Mutations at a nanobody interface with a DUF4351 domain-containing protein

A valine near the end of a helix sits at the center of the site studied here, between a glutamate-rich helix and a short loop. The target is a DUF4351 domain-containing protein from Alcaligenaceae, possibly a single domain of it, and the binder is a 118-residue nanobody (VHH). All structures and binding outcomes below come from computational prediction, not from experiment.

Target sequence: MSYVTSVERVRLKREREEGKVEGRAEGKAEGKTEGFAALLSTLIARKFGVLPDWAKVRLVAADDVTLNRWAEQILDAQCIEDVFK

Starting nanobody: EVQLVESGGGLVQPGGSLRLSCAASDYIFRNLVPGWYRQAPGKGREFVAAIFRGGYTIYADSVKGRFTISRDNSKNTVYLQMNSLRAEDTAVYYCAATRRGRRSKIYWGQGTQVTVSS

This is the structural model for those sequences.
Amino acid sequence: MSYVTSVERVRLKREREEGKVEGRAEGKAEGKTEGFAALLSTLIARKFGVLPDWAKVRLVAADDVTLNRWAEQILDAQCIEDVFK
Amino acid sequence: EVQLVESGGGLVQPGGSLRLSCAASDYIFRNLVPGWYRQAPGKGREFVAAIFRGGYTIYADSVKGRFTISRDNSKNTVYLQMNSLRAEDTAVYYCAATRRGRRSKIYWGQGTQVTVSS
């Protein structure tokens, strides 16, 4: 015998929709951060001629705050390591 | 709970191809950056590839042009197509999911062995 009611089905559907909305909002924010990381990767490679694998790992993992700091540091960097300090 | 399950490893001759798959639990890849790392015997785990939600791909220099990372968000799956395989590609390949942040974290699969030999 099933004890699932119409109220419970509505709650389950609502929870799925809320999870989709939250997931889509999180995906948009992550997409913006990823776009920033991709652009920064290009700028670093253009300024220094290379983007070493260790830098790629850092760029994959960084948040917005860190990426902003690195973007400002490119202006004064004399070597690629200086960008990521 | 993050769970990543690799498949598709095996033995292949130089110049051959393999396709690795990584299935993730639930909607993990919506918020994490999927990728691949590898570890040869006696060496540290090294970056191979990552893919962003917008399709931007990042490759280690040693595999660029030979390997292609792709993702299928509807299946929570990421793939690594490996072409023109060389003996130096022999390693355990790990699926990875990176949580971005000041306290970034990489979640790892169990690994799948790829062996390239005559």

Numbering runs sequentially along each chain rather than following an antibody scheme. Target residues are labeled as such, and all others belong to the nanobody. Initially, CDR2 lies against target E34, A37 and A38, CDR3 reaches target E30 and the stretch from L59 to D63, and framework residues meet target D53, K56 and V57. All three CDRs touch the central valine, target V60. Each mutant is compared with the parent sequence, meaning the best design up to that point.

(1) N31F/R100L alters a CDR1 asparagine that grazes target E26, G27 and E30, and a CDR3 arginine that forms a salt bridge with target E30 and hydrogen bonds to the backbone of target L59, V60 and A62. The pair is predicted to impair binding severely, and no reliable complex emerges. Leucine can supply neither the charge nor the hydrogen bonds, a likely cause, although F31 may contribute.

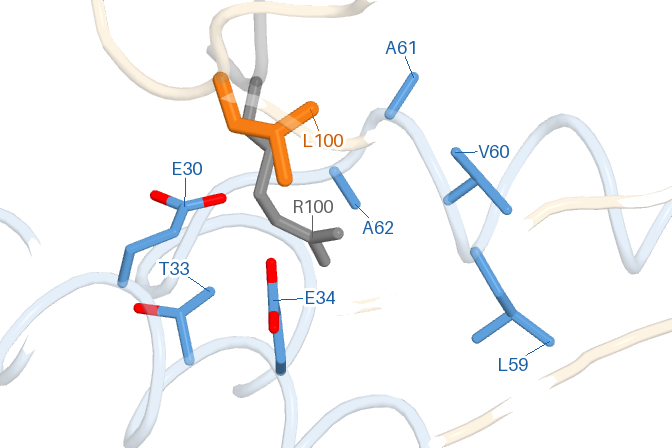
R100L laid onto the parent pose near target E30 and L59 to A62, with the old side chain gray, the new one orange and target residues blue. Each close-up shows one of several predicted models, with close polar atoms joined by dashes; the text goes by what most predictions agree on, which may be fewer bonds.

(2) G101T/S104N changes two CDR3 residues: G101 shares a backbone-to-backbone hydrogen bond with target A61, which S104 only brushes. The mutations are predicted to impair binding. N104 gains a hydrogen bond to that backbone, as R53 does to the backbone of target G27, but T101 loses the glycine's bond and merely skims target D63. The loop may need glycine's flexibility to approach closely.

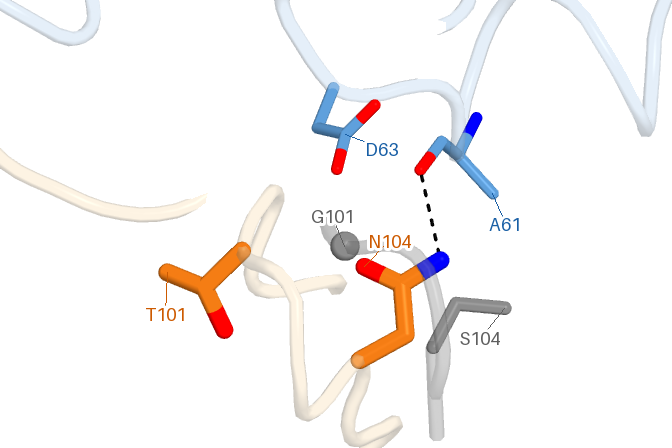
G101T/S104N beside target A61 and D63.

(3) A50V/R53S falls in CDR2, where A50 lightly touches target V60 and R53 rests against target E34, bonding to it through the backbone. Here too the change is predicted to impair binding. V50 contacts target V60 more fully and S53 adds a side-chain hydrogen bond to target E34. However, F52 leaves target A37 and R100 loses its bonds to target V60 and A62, suggesting that the local gains disturb neighboring contacts.

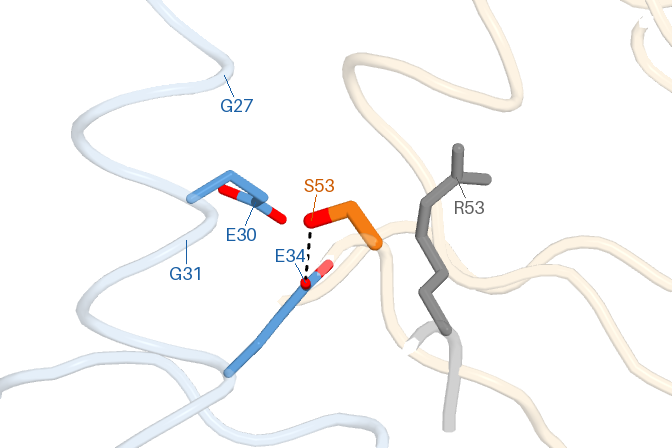
R53S with target E30, G31 and E34.

(4) R30P/F52L replaces a CDR1 arginine at the fringe of target G23 and G27, and a CDR2 phenylalanine lying across target E34, A37, A38 and V60. The mutant is predicted to impair binding. Of those contacts, L52 retains only target E34, while P30 grazes target E30 and N31 settles against it. Leucine probably covers too little surface, though the proline's effect cannot be separated.

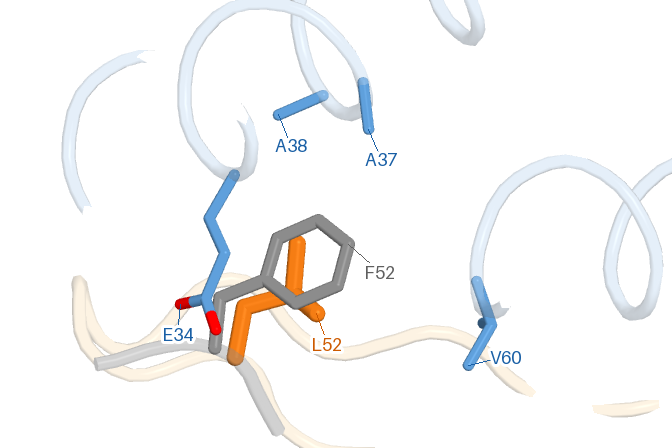
F52L facing target E34, A37, A38 and V60.

(5) V33E puts a charge on the CDR1 position that presses against target V60. This mutation is predicted to impair binding greatly, leaving no dependable pose. A carboxylate is presumably ill suited to a nonpolar contact so close to target E30 and E34.

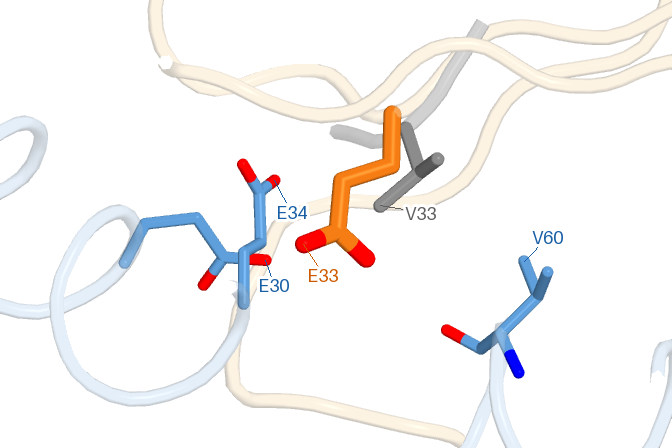
V33E laid onto the parent pose near target E30, E34 and V60.

(6) V33A shortens the same valine next to target V60 while keeping it nonpolar. It is also predicted to impair binding greatly, with no credible complex. Charge therefore cannot be the whole explanation at this position, and the valine's bulk or branched shape appears to matter.

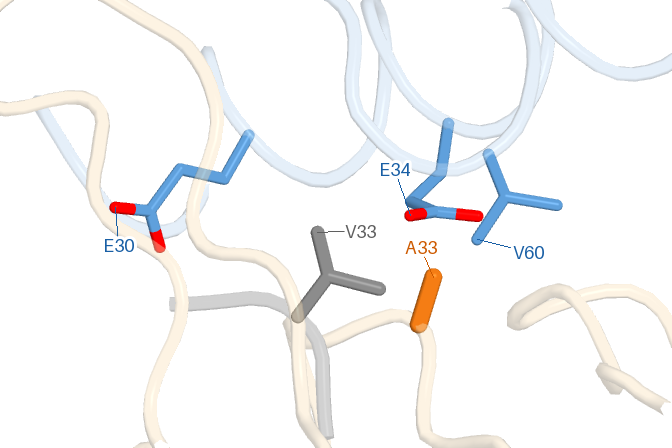
V33A near target E30, E34 and V60.

(7) F52N exchanges the ring spanning target E34, A37, A38 and V60 for a small amide. The substitution is predicted to impair binding sharply, and the nanobody cannot be placed with confidence. This single mutation supports the inference that the largely nonpolar patch needs a broad side chain.

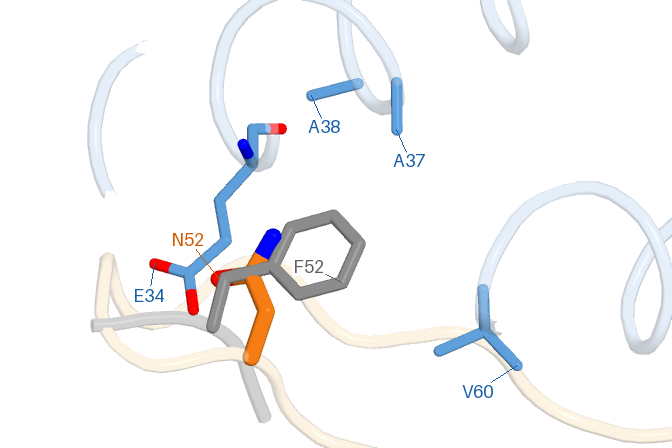
F52N opposite target E34, A37, A38 and V60.

(8) V33T/R53S combines changes to the valine contacting target V60 and the arginine contacting target E34. Predicted binding is essentially unchanged, and the parent sequence stays. In a shifted pose, T33 and S53 both hydrogen bond to target E34, N31 engages target G27 and G31, and F47 reaches target V60. These gains may offset the loss of the R100 salt bridge and of F52's contact with target V60. Threonine shares valine's shape, which could explain why it is tolerated in this pairing.

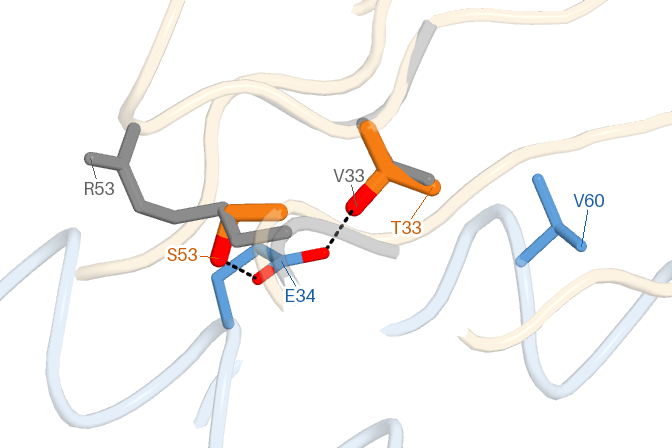
V33T/R53S near target E34 and V60, with the old binder laid onto the new pose.

(9) R100S removes the long, charged side chain linking target E30 to the backbone around target V60. On its own, this is predicted to impair binding drastically, and no trustworthy pose remains. Like leucine, serine probably lacks the reach and positive charge that this location calls for.

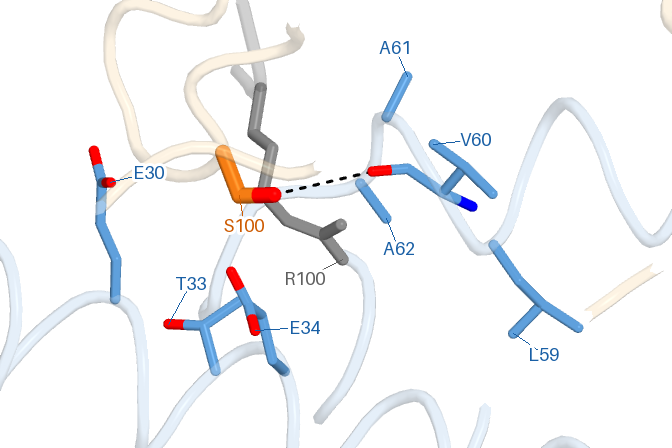
R100S with target E30, T33 and L59 to A62.

(10) G54V adds a side chain to a CDR2 glycine in marginal contact with target E34. The mutation is predicted to leave binding about the same and is not kept. V54 lies against target G31 and E34 and makes a backbone hydrogen bond to the latter, so added contact does not necessarily bring a predicted benefit.

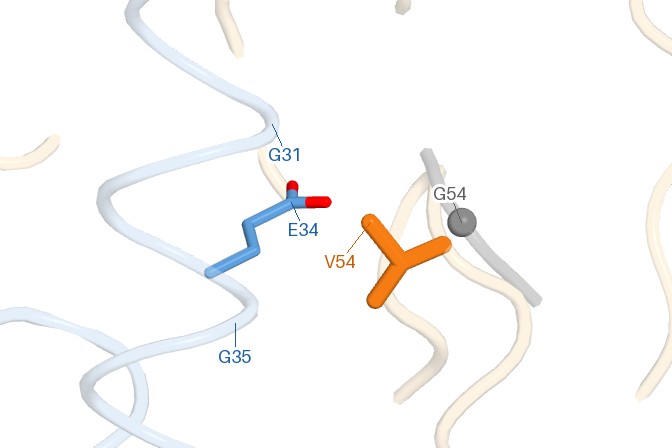
G54V beside target G31, E34 and G35.

(11) N31S/R100K shortens the asparagine near target E26, G27 and E30 and swaps the arginine paired with target E30 for lysine. Together they are predicted to improve binding, and this mutant becomes the parent sequence. K100 keeps the salt bridge and the contacts with target A61 and A62 but not the backbone hydrogen bonds, while S31 just reaches target E26. The pose shifts, and the backbones of G54, G55 and Y56 take over from R53 in bonding to target E34. This cradle around the carboxylate may explain the gain, which cannot be assigned to either mutation alone.

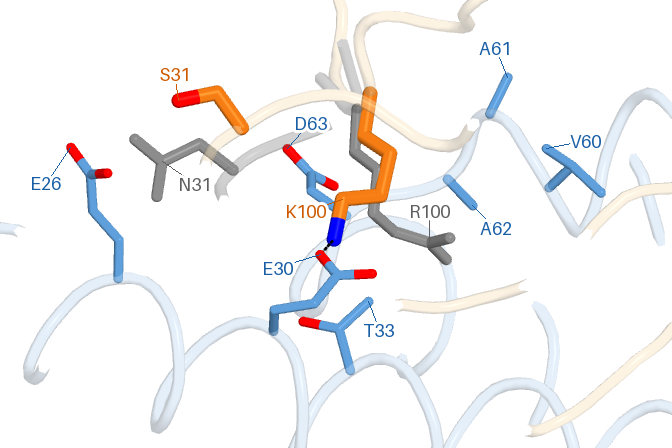
N31S/R100K with target E26, E30, A61 and A62.

(12) S31P/T98V modifies the serine at the edge of target E26 and a CDR3 threonine resting on target V60 and A61. The combination is predicted to impair binding heavily. V98 preserves the threonine's contacts and P31 skims target E26 and E30, so the contacts do not explain the result. Proline strain in CDR1 or loss of the threonine hydroxyl could be responsible.

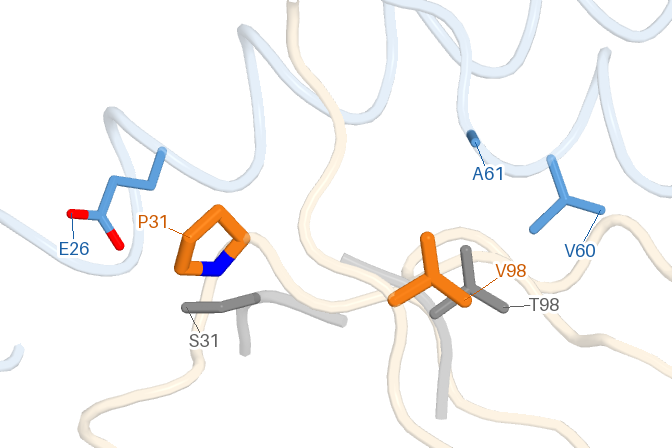
S31P/T98V near target E26, V60 and A61.

(13) F52Y/Y56F adds a hydroxyl to the ring now touching target E34, A37 and V60, and removes one from the ring touching target E34 and A38. The exchange is predicted to improve binding and is carried forward. Y52 stays on target E34 and A37, trading its contact with target V60 for a hydrogen bond to the backbone of target L59. F56 preserves the tyrosine's contacts, including the backbone bond to target E34. The new hydrogen bond is a plausible source of the gain, but neither mutation is tested alone.

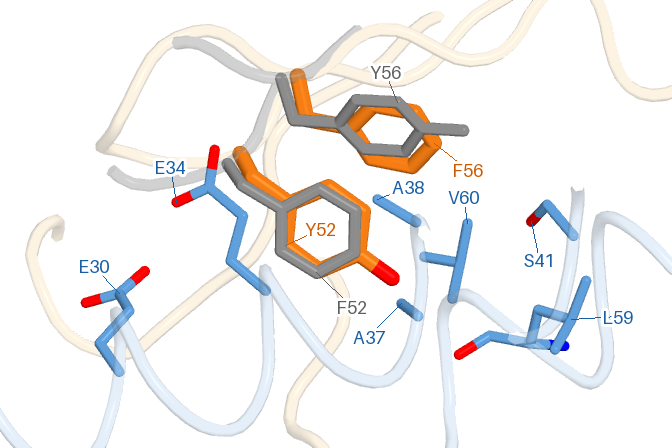
F52Y/Y56F against target E34, A37, A38 and L59.

(14) G55L enlarges a CDR2 glycine whose backbone hydrogen bonds to target E34. The mutation is predicted to impair binding. L55 retains that bond and adds no contact, so the cost may lie in the loop itself, where glycine permits backbone angles that other residues adopt poorly.

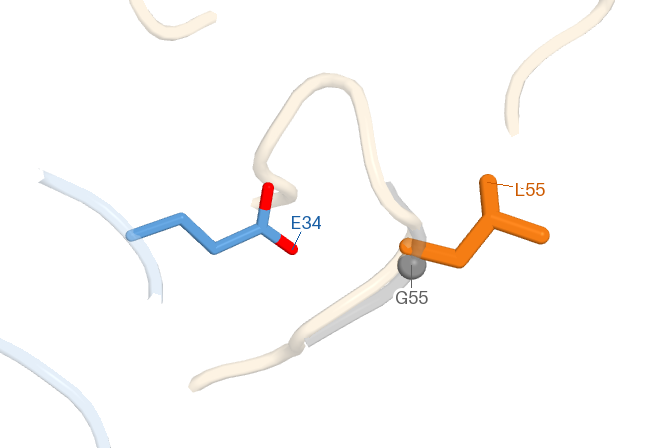
G55L next to target E34.

(15) R53Q/G55V neutralizes the arginine now lying against target E30 and again replaces the glycine bonded to target E34. This mutant is predicted to impair binding severely and yields no convincing pose. A branched residue may distort the CDR2 turn, consistent with G55L, and losing a positive charge beside the acidic helix may add to the damage.

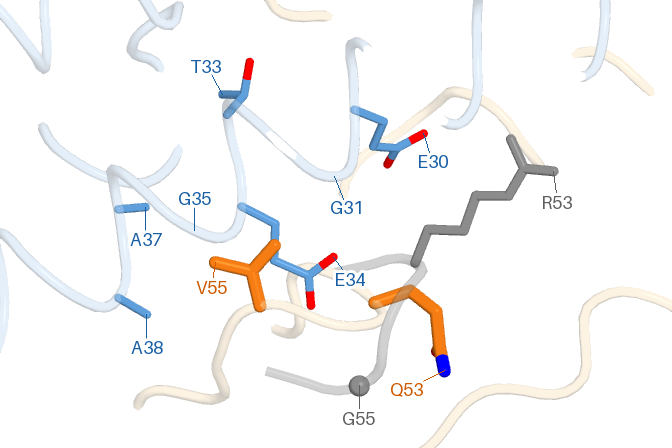
R53Q/G55V laid onto the parent pose near target E30 and E34.

(16) Y52G/F56L removes both CDR2 rings, which together cover target E34, A37 and A38 and bond to target L59. Their removal is predicted to impair binding greatly, with no reliable placement of the nanobody. The other non-aromatic substitutions at position 52 suggest that Y52G could suffice, leaving the effect of L56 unresolved.

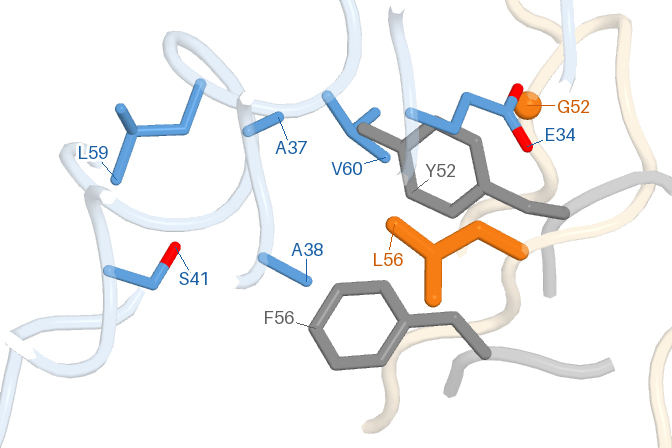
Y52G/F56L facing target E34, A37, A38 and L59.

(17) R53I/G101N replaces the arginine against target E30 and the glycine bonded to the backbone of target A61. The two changes are predicted to impair binding. I53 makes only glancing contact with target E30 and E34, and N101 loses the backbone bond and brushes target D63. The resemblance to G101T points toward a preference for glycine, though both cases include a second mutation.

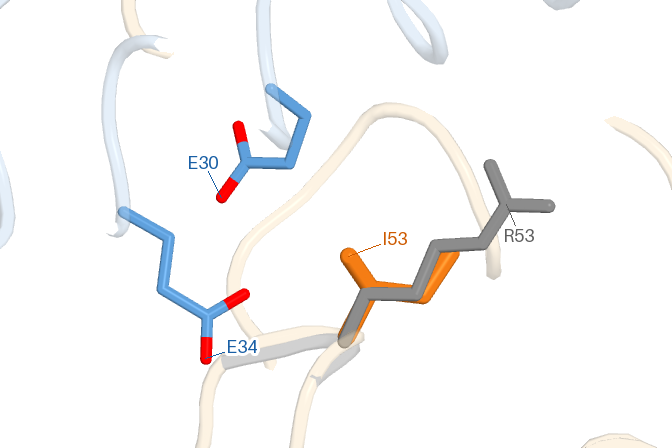
R53I near target E30 and E34, with the old binder laid onto the new pose.

(18) I58L moves the branch point of a CDR2 side chain that leans on target K56. It is predicted to improve binding and joins the parent sequence. L58 still contacts target K56, while A50 loses a contact it had formed with target V60, and framework K64 comes near the like-charged target K56. These changes do not account for the gain, which may reflect a subtler fit of leucine's shape.

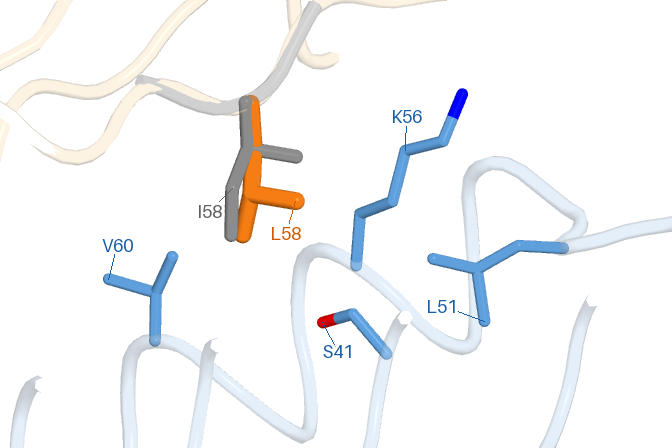
I58L with target S41, L51, K56 and V60.

(19) L58V/T98K shortens the leucine on target K56 and lengthens the threonine on target V60 and A61. The result is predicted to impair binding markedly. V58 touches target K56 and V60, but K98 only grazes target A61. Despite some gains elsewhere, K100 loses its salt bridge, R53 leaves target E30 and F47 leaves target K56. A long, charged residue probably fits poorly against the central valine, although V58 may share responsibility.

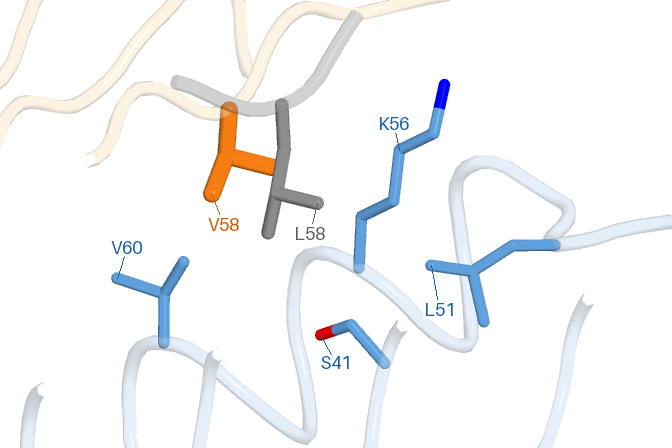
L58V with target S41, L51, K56 and V60.

The best design overall is mutant 18, which carries N31S/F52Y/Y56F/I58L/R100K. It has a confidently modeled interface and is predicted to bind far better than the starting nanobody.

Final nanobody: EVQLVESGGGLVQPGGSLRLSCAASDYIFRSLVPGWYRQAPGKGREFVAAIYRGGFTLYADSVKGRFTISRDNSKNTVYLQMNSLRAEDTAVYYCAATRKGRRSKIYWGQGTQVTVSS

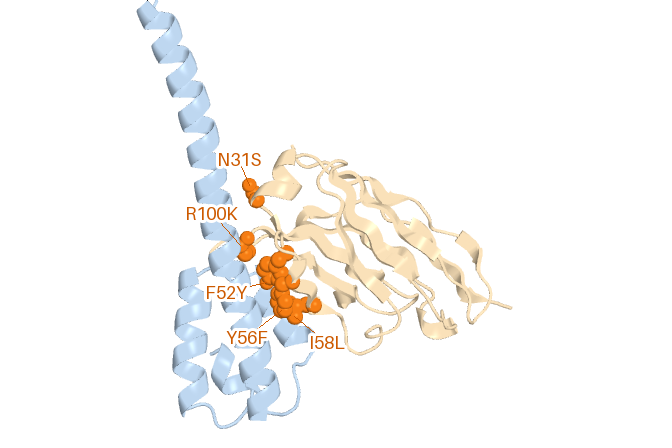
The final complex, with the target pale blue, the nanobody pale orange and side chains that differ from the start as orange spheres.

The predictions favor compact, branched side chains against target V60, supplied by V33 and T98, and an aromatic ring at position 52 over target E34 and A37. Tyrosine there also reaches the backbone of target L59, with F56 covering target A38 alongside. On the acidic helix, they favor a long, positive residue at position 100 for target E30, preferably lysine in combination with S31, and the backbone of positions 54 to 56 around target E34. Target K56 is best met by leucine at position 58, supported by F47, the Y59 backbone and a salt bridge from D61.

The same predictions argue against alanine or glutamate at position 33, non-aromatic residues at 52, short or neutral residues at 100, and replacement of G55. Evidence from paired mutations also favors keeping G101, for its backbone bond to target A61, as well as T98, and avoiding proline at positions 30 and 31.